User: The target is a bacterial RelE/ParE family toxin from a type II toxin-antitoxin system: MKIIYKDTFVERFEKQLKYIAKNNPKSARKLKSELLQRIKSIPENPYLFRKSIYFENDSIRDLVHKGYTIVFRIHENQIELFGFIRFQEKPTD
The starting antibody Fv is: VH: QVQLQQSAAELARPGASVKMSCKASGYTFTGDEFHWVKQRPGQGLEWIGYISSHNGYKEYNQNFKDKTTLTADKSSSTAYMQLNSLTSEDSAVYYCAREDLVSPFEYWGQGTLVTVSA VL: DIVLTQSPASLAVSLGQRATISCRASESLTDDGAYFLNWFQQTPGQPPKLLIYGAKILNSGVPARFSGSGSGTDFSLNIHPMEEDDTAMYFCQQYFDDPFTFGGGTKLEIK
Where is the site?

Expert: It is mostly helical and rich in lysine and arginine, spanning V10 to S41, with Y5, H65 and K66 alongside. Antibody residues are marked VH or VL, while unmarked ones are the target's, and numbering is sequential along each chain. All structures and outcomes here are computed, not measured.

User: What do VH Y57R and VH D100W do to the starting design?

Expert: VH Y57 rests on P25, and VH D100 makes a backbone hydrogen bond with K32. The pair is predicted to destabilize the complex. The arginine still meets P25, but the tryptophan finds no lasting partner. Adding positive charge and removing negative charge may suit this basic surface poorly.

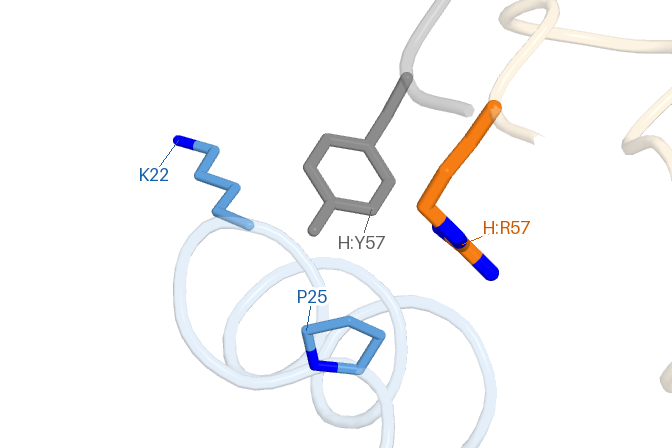
VH Y57R near K22 and P25, with the old side chain gray, the new one orange and target residues blue. Dashes in these pictures mark polar contacts in a single prediction; a bond that most other predictions lack is treated as absent in the text.

User: What about VL D32E, VL A34Y and VL D97Q?

Expert: VL D32 forms a salt bridge with K66 near the like-charged E34, VL A34 touches E34, and VL D97 pairs with K26. The modelled interface deteriorates. The glutamate keeps K66, and the tyrosine contacts E34, Q37 and R38 and hydrogen-bonds to H65. The neutral glutamine loses K26, which may outweigh those gains.

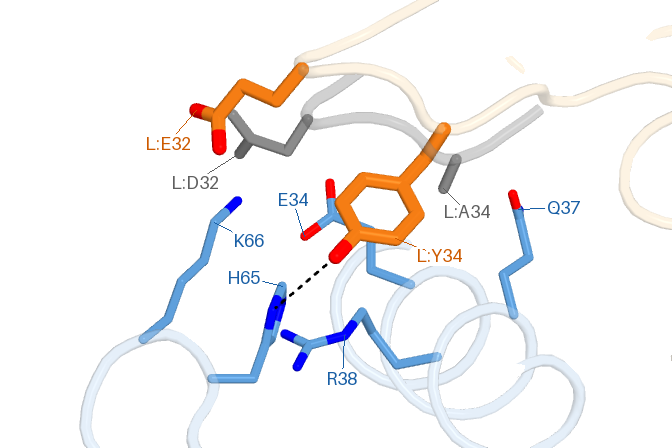
VL A34Y and VL D32E beside E34, Q37, R38, H65 and K66.

User: And VH S103A with VL D97G and VL D98I?

Expert: VH S103 has no regular partner, while VL D97 and VL D98 form salt bridges with K26 and R29. This variant is predicted to destabilize the complex severely. No reliable pose emerges, so any reason is tentative, but removing neighbouring acids from a basic patch is a plausible one.

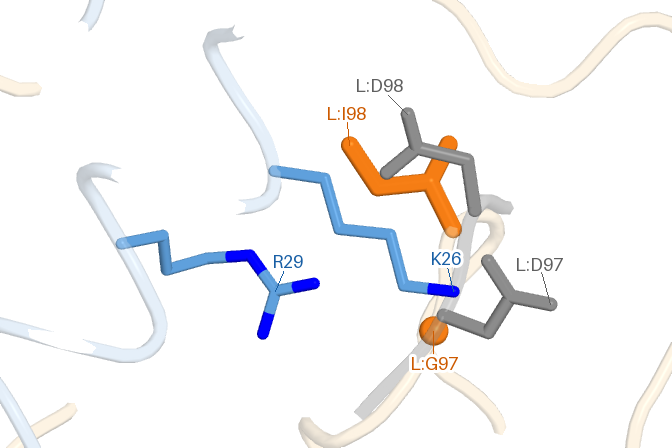
VL D98I and VL D97G near K26 and R29.

User: How do VH H54F and VL D31E fare?

Expert: VH H54 makes no persistent contact, and VL D31 sits near the like-charged E34. The modelled interface improves, making this the current lead. The phenylalanine lies against K18, and the glutamate, though still near E34, forms a salt bridge with K30, probably through its longer reach. VH T30 also gains a backbone hydrogen bond with E14. Either replacement could be responsible.

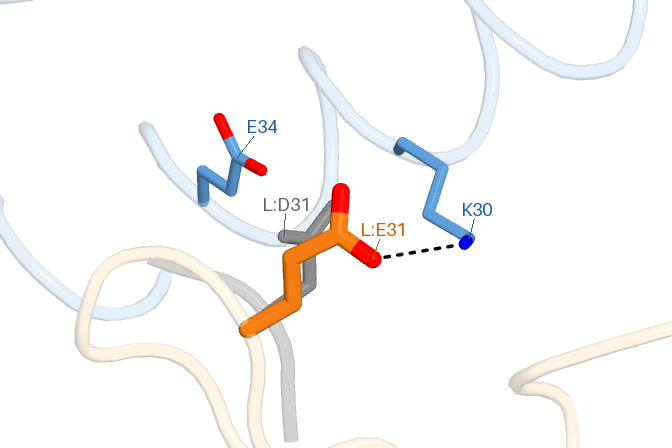
VL D31E with K30 and E34.

User: What happens with VL D97Y and VL F100I?

Expert: VL D97 pairs with K26, and VL F100 leans on R29. Together the replacements are predicted to destabilize the complex. Neither new residue engages the target, and the backbone hydrogen bonds from VH T30 to E14 and VL F96 to K30 disappear. Losing the acid may again matter.

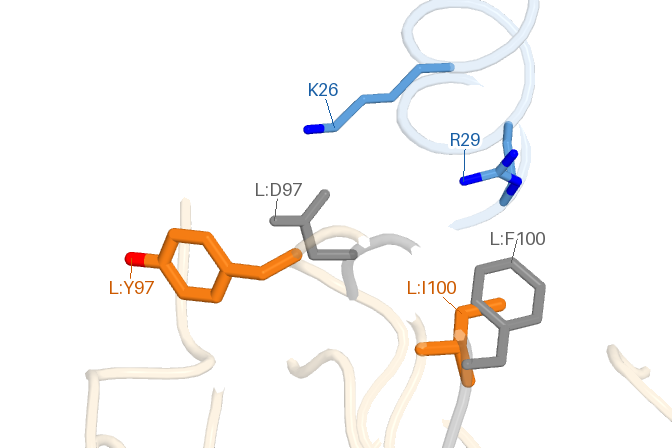
VL F100I and VL D97Y near K26 and R29.

User: What about VH E99D and VL Y35N?

Expert: VH E99 forms a salt bridge with K32, and VL Y35 has a backbone hydrogen bond with Q37. The modelled interface is essentially unchanged, so the current lead stays. Both interactions survive, presumably because aspartate keeps the charge and a backbone bond need not depend on the side chain.

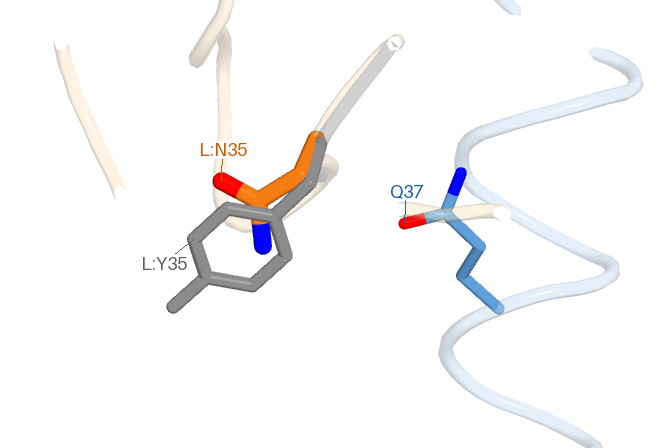
VL Y35N beside Q37.

User: And VH L101T, VL G54L and VL F96L?

Expert: VH L101 nestles against V10 and F13, VL G54 grazes Q37, and VL F96 contacts K30, including through a backbone hydrogen bond. The modelled interface deteriorates sharply, and the antibody cannot be placed with confidence. Threonine may cover the hydrophobic patch poorly, though the other replacements could also be responsible.

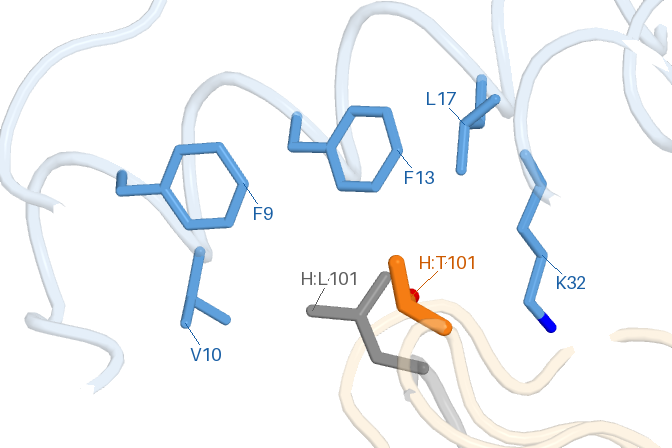
VH L101T among F9, V10, F13, L17 and K32.

User: What does VH Y50F do alongside VL F100I?

Expert: VH Y50 only brushes P25 and R29, and VL F100 rests against R29. Predicted stability stays about level, and neither replacement is kept. The phenylalanine settles on P25, while the isoleucine loses R29. The VL F100 ring thus looks dispensable, which points toward VL D97Y as the earlier liability.

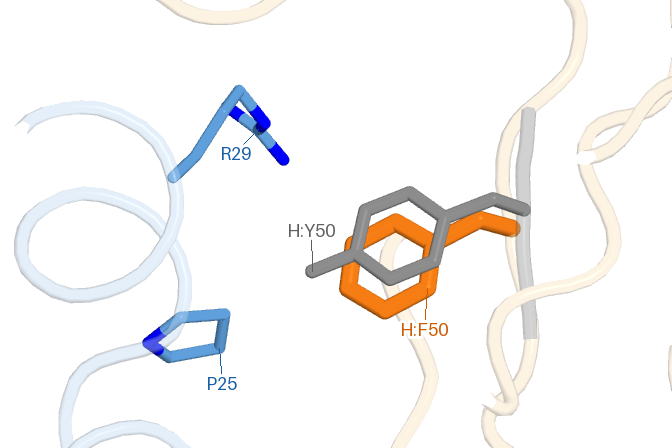
VH Y50F with P25 and R29.

User: How about VH Y57W and VL D97A?

Expert: VH Y57 covers P25, and VL D97 pairs with K26. The variant is predicted to destabilize the complex. Tryptophan retains P25 and alanine loses K26, while VH T30 loses its backbone bond with E14. Yet VL D98 picks up K26 and VH E33 pairs with R29, so the contacts do not clearly explain the decline.

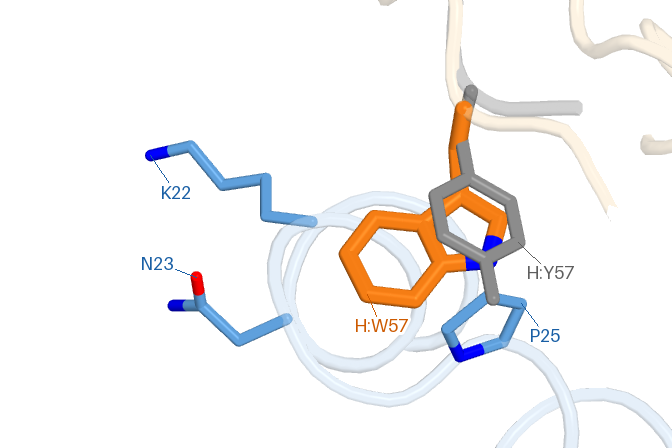
VH Y57W near K22, N23 and P25.

User: What comes of VL F36Y and VL Y95F?

Expert: VL F36 lies against K30 and S33, and in the current lead VL Y95 merely skims R29, S33 and Q37. This pair is predicted to stabilize the complex and becomes the current lead. The new tyrosine touches S33, and the phenylalanine remains peripheral. VL E31 no longer sits close to E34, and VH F29 gains Y5. A subtle repositioning may explain the benefit, since neither new ring adds a contact.

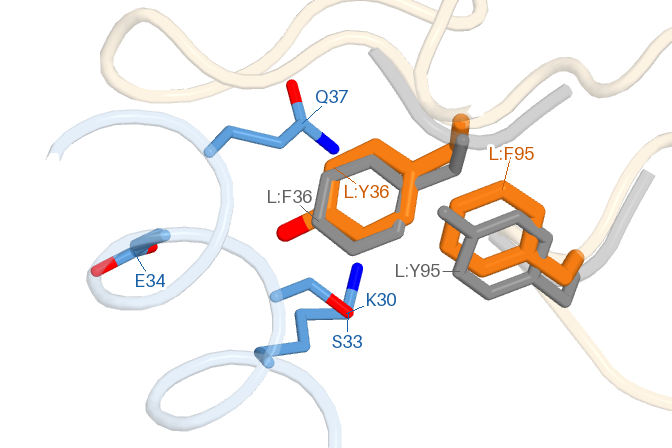
VL F36Y and VL Y95F around K30, S33, E34 and Q37.

User: And VH F29H, VH E33D and VL A34V?

Expert: VH F29 contacts Y5 and V10, VH E33 forms a salt bridge with R29, and VL A34 touches E34. The modelled interface deteriorates greatly. Histidine keeps only V10, the aspartate loses R29, and so does the VH Y50 hydrogen bond. Valine adds S33 and Q37, but weaker hydrophobic cover and a shorter acid may cost more.

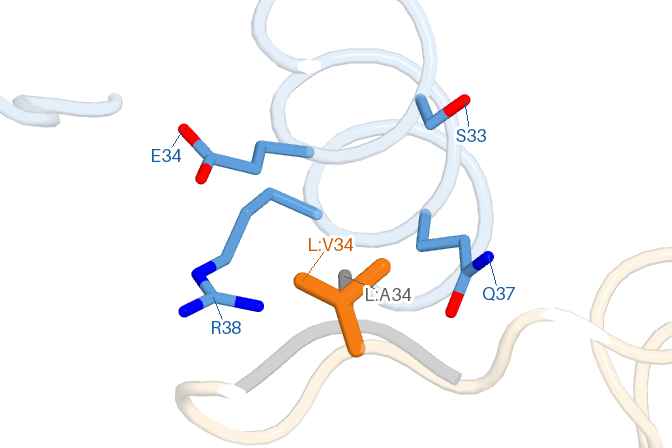
VL A34V beside S33, E34, Q37 and R38.

User: What about VH L101Y with VL G33F?

Expert: VH L101 fits against V10, F13 and E14, while VL G33 just skirts Q37 and R38. A large destabilization of the complex is predicted. The tyrosine shifts to Y5 and L36, the phenylalanine finds no partner, and VH V102 loses its backbone hydrogen bond with K40. The added bulk may displace either loop.

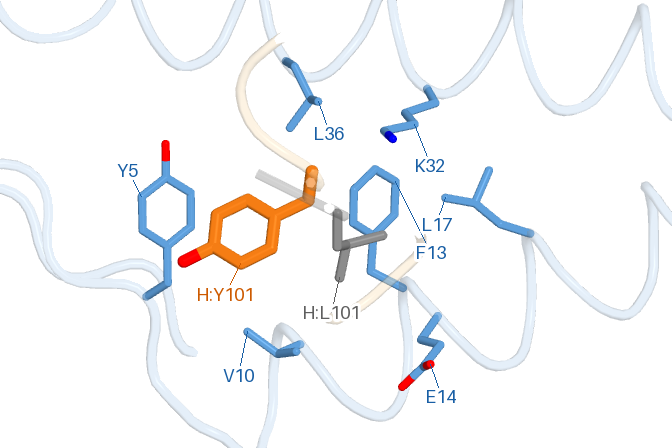
VH L101Y among Y5, V10, F13, E14 and L36.

User: And VH L101F with VL Y36F?

Expert: VH L101 touches V10, F13 and E14, and VL Y36 touches S33. Here the modelled interface deteriorates. VH F101 reaches Y5, F9, F13 and L36, and VL F36 meets K30 and S33. However, the hydrogen bonds from VH V102 to K40 and VH T30 to E14 vanish, suggesting that the new packing comes at its neighbours' expense.

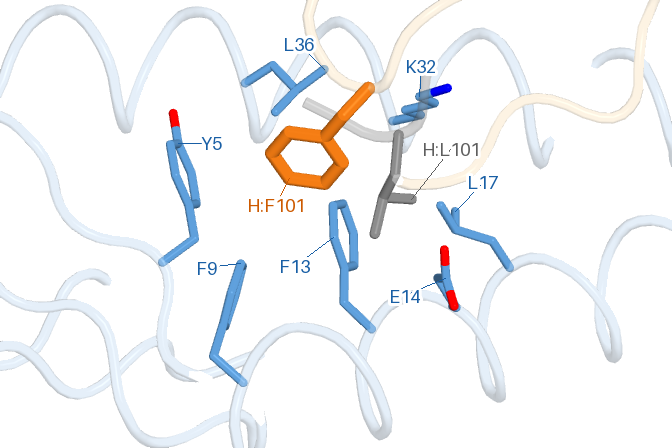
VH L101F among Y5, F9, F13 and L36.

User: What do VH G31Y, VH Y50I and VL F100W do?

Expert: VH G31 hardly reaches E14, VH Y50 contacts and hydrogen-bonds to R29, and VL F100 also touches R29. The combination is predicted to stabilize the complex, and it becomes the current lead. VH Y31 spreads across E14, L17, K18 and K32, with a backbone hydrogen bond to E14, and VH T30 gains a hydrogen bond to K18. Isoleucine still touches R29, whereas tryptophan has no stable contact. Filling the space beside the glycine is the likeliest benefit, although no variant isolates it.

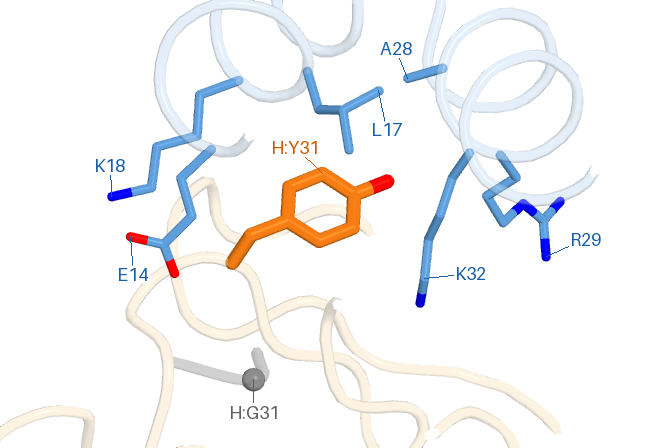
VH G31Y near E14, L17, K18 and K32, with the old binder laid onto the new pose.

User: How do VH E33T, VH L101F and VL Y35Q fare?

Expert: VH E33 lies against R29, VH L101 against V10, F13 and E14, and VL Y35 has its backbone bond with Q37. The modelled interface deteriorates. Glutamine preserves that bond and phenylalanine contacts F9, V10 and F13, but threonine loses R29. VH V102 again loses L36 and K40, possibly displaced by the neighbouring ring.

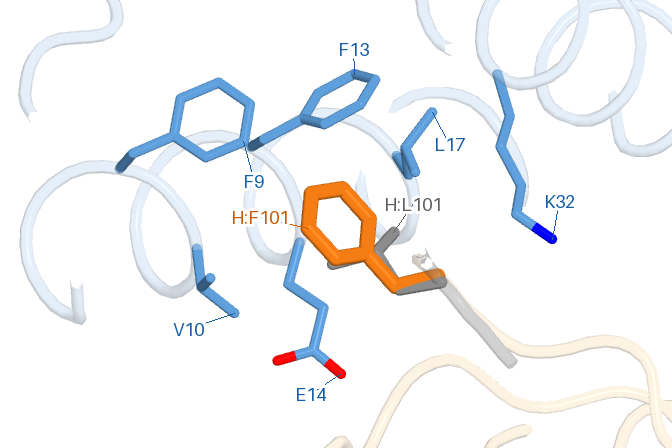
VH L101F beside F9, V10, F13 and E14.

User: What about VH F29W, VH Y31R and VL F96V?

Expert: VH F29 touches V10 and E14, VH Y31 spans E14, L17, K18 and K32, and VL F96 has a backbone hydrogen bond with K30. These replacements are predicted to destabilize the complex. Tryptophan keeps only V10, and valine retains the K30 bond. Arginine preserves the backbone bond to E14 but gives up the ring's packing and brings positive charge near K32, a likely penalty.

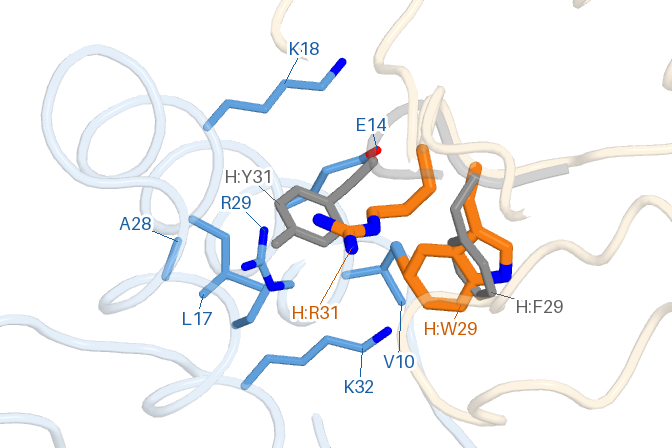
VH Y31R and VH F29W near V10, E14, L17, K18 and K32.

User: And VH Y57M with VH L101Y?

Expert: VH Y57 rests on P25, and VH L101 on V10, F13 and E14. Again the modelled interface deteriorates. Methionine keeps P25, but the tyrosine touches only Y5 and V10, and VH V102 loses L36. Leucine seems to fit this patch better than a ring does.

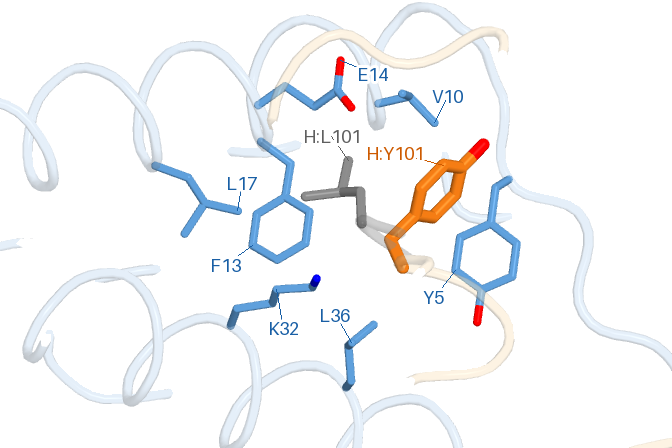
VH L101Y near Y5, V10, F13, E14 and L36.

User: Which design is best overall?

Expert: It carries VH G31Y, VH Y50I, VH H54F, VL D31E, VL F36Y, VL Y95F and VL F100W. Its pose is confidently modelled, and it is predicted to form a far more stable complex than the starting design.
Its sequence is: VH: QVQLQQSAAELARPGASVKMSCKASGYTFTYDEFHWVKQRPGQGLEWIGIISSFNGYKEYNQNFKDKTTLTADKSSSTAYMQLNSLTSEDSAVYYCAREDLVSPFEYWGQGTLVTVSA VL: DIVLTQSPASLAVSLGQRATISCRASESLTEDGAYYLNWFQQTPGQPPKLLIYGAKILNSGVPARFSGSGSGTDFSLNIHPMEEDDTAMYFCQQFFDDPWTFGGGTKLEIK

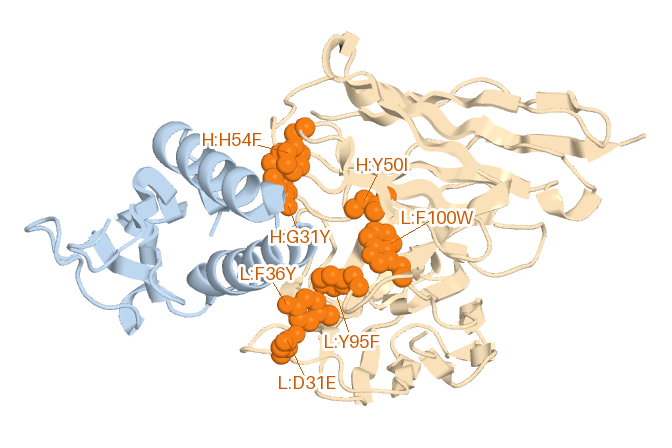
The whole final complex, with the target pale blue, the binder pale orange and side chains that differ from the start as orange spheres.

User: What does this target want from a binder?

Expert: The predictions favor acids facing its basic residues: VH E59 at K26, VH E99 at K32, VL E31 at K30, VL D32 at K66 and VL D98 at R29. They also favor aromatic rings at VH 29, 31, 54 and 57, covering V10, L17, A21, P25 and the nonpolar stems of E14 and K18. Leucine suits VH 101 against V10 and F13, with VH V102 holding Y5, L36 and K40. VH T30 supplies hydrogen bonds to E14 and K18, while VL 35 meets Q37 through its backbone and appears more tolerant.

The predictions disfavor arginine near this basic face, threonine or rings at VH 101, shortening VH E33, and removing the acid at VL 97, even though it makes no lasting contact in the best design. Every variant combines replacements, so these preferences for individual positions remain inferences.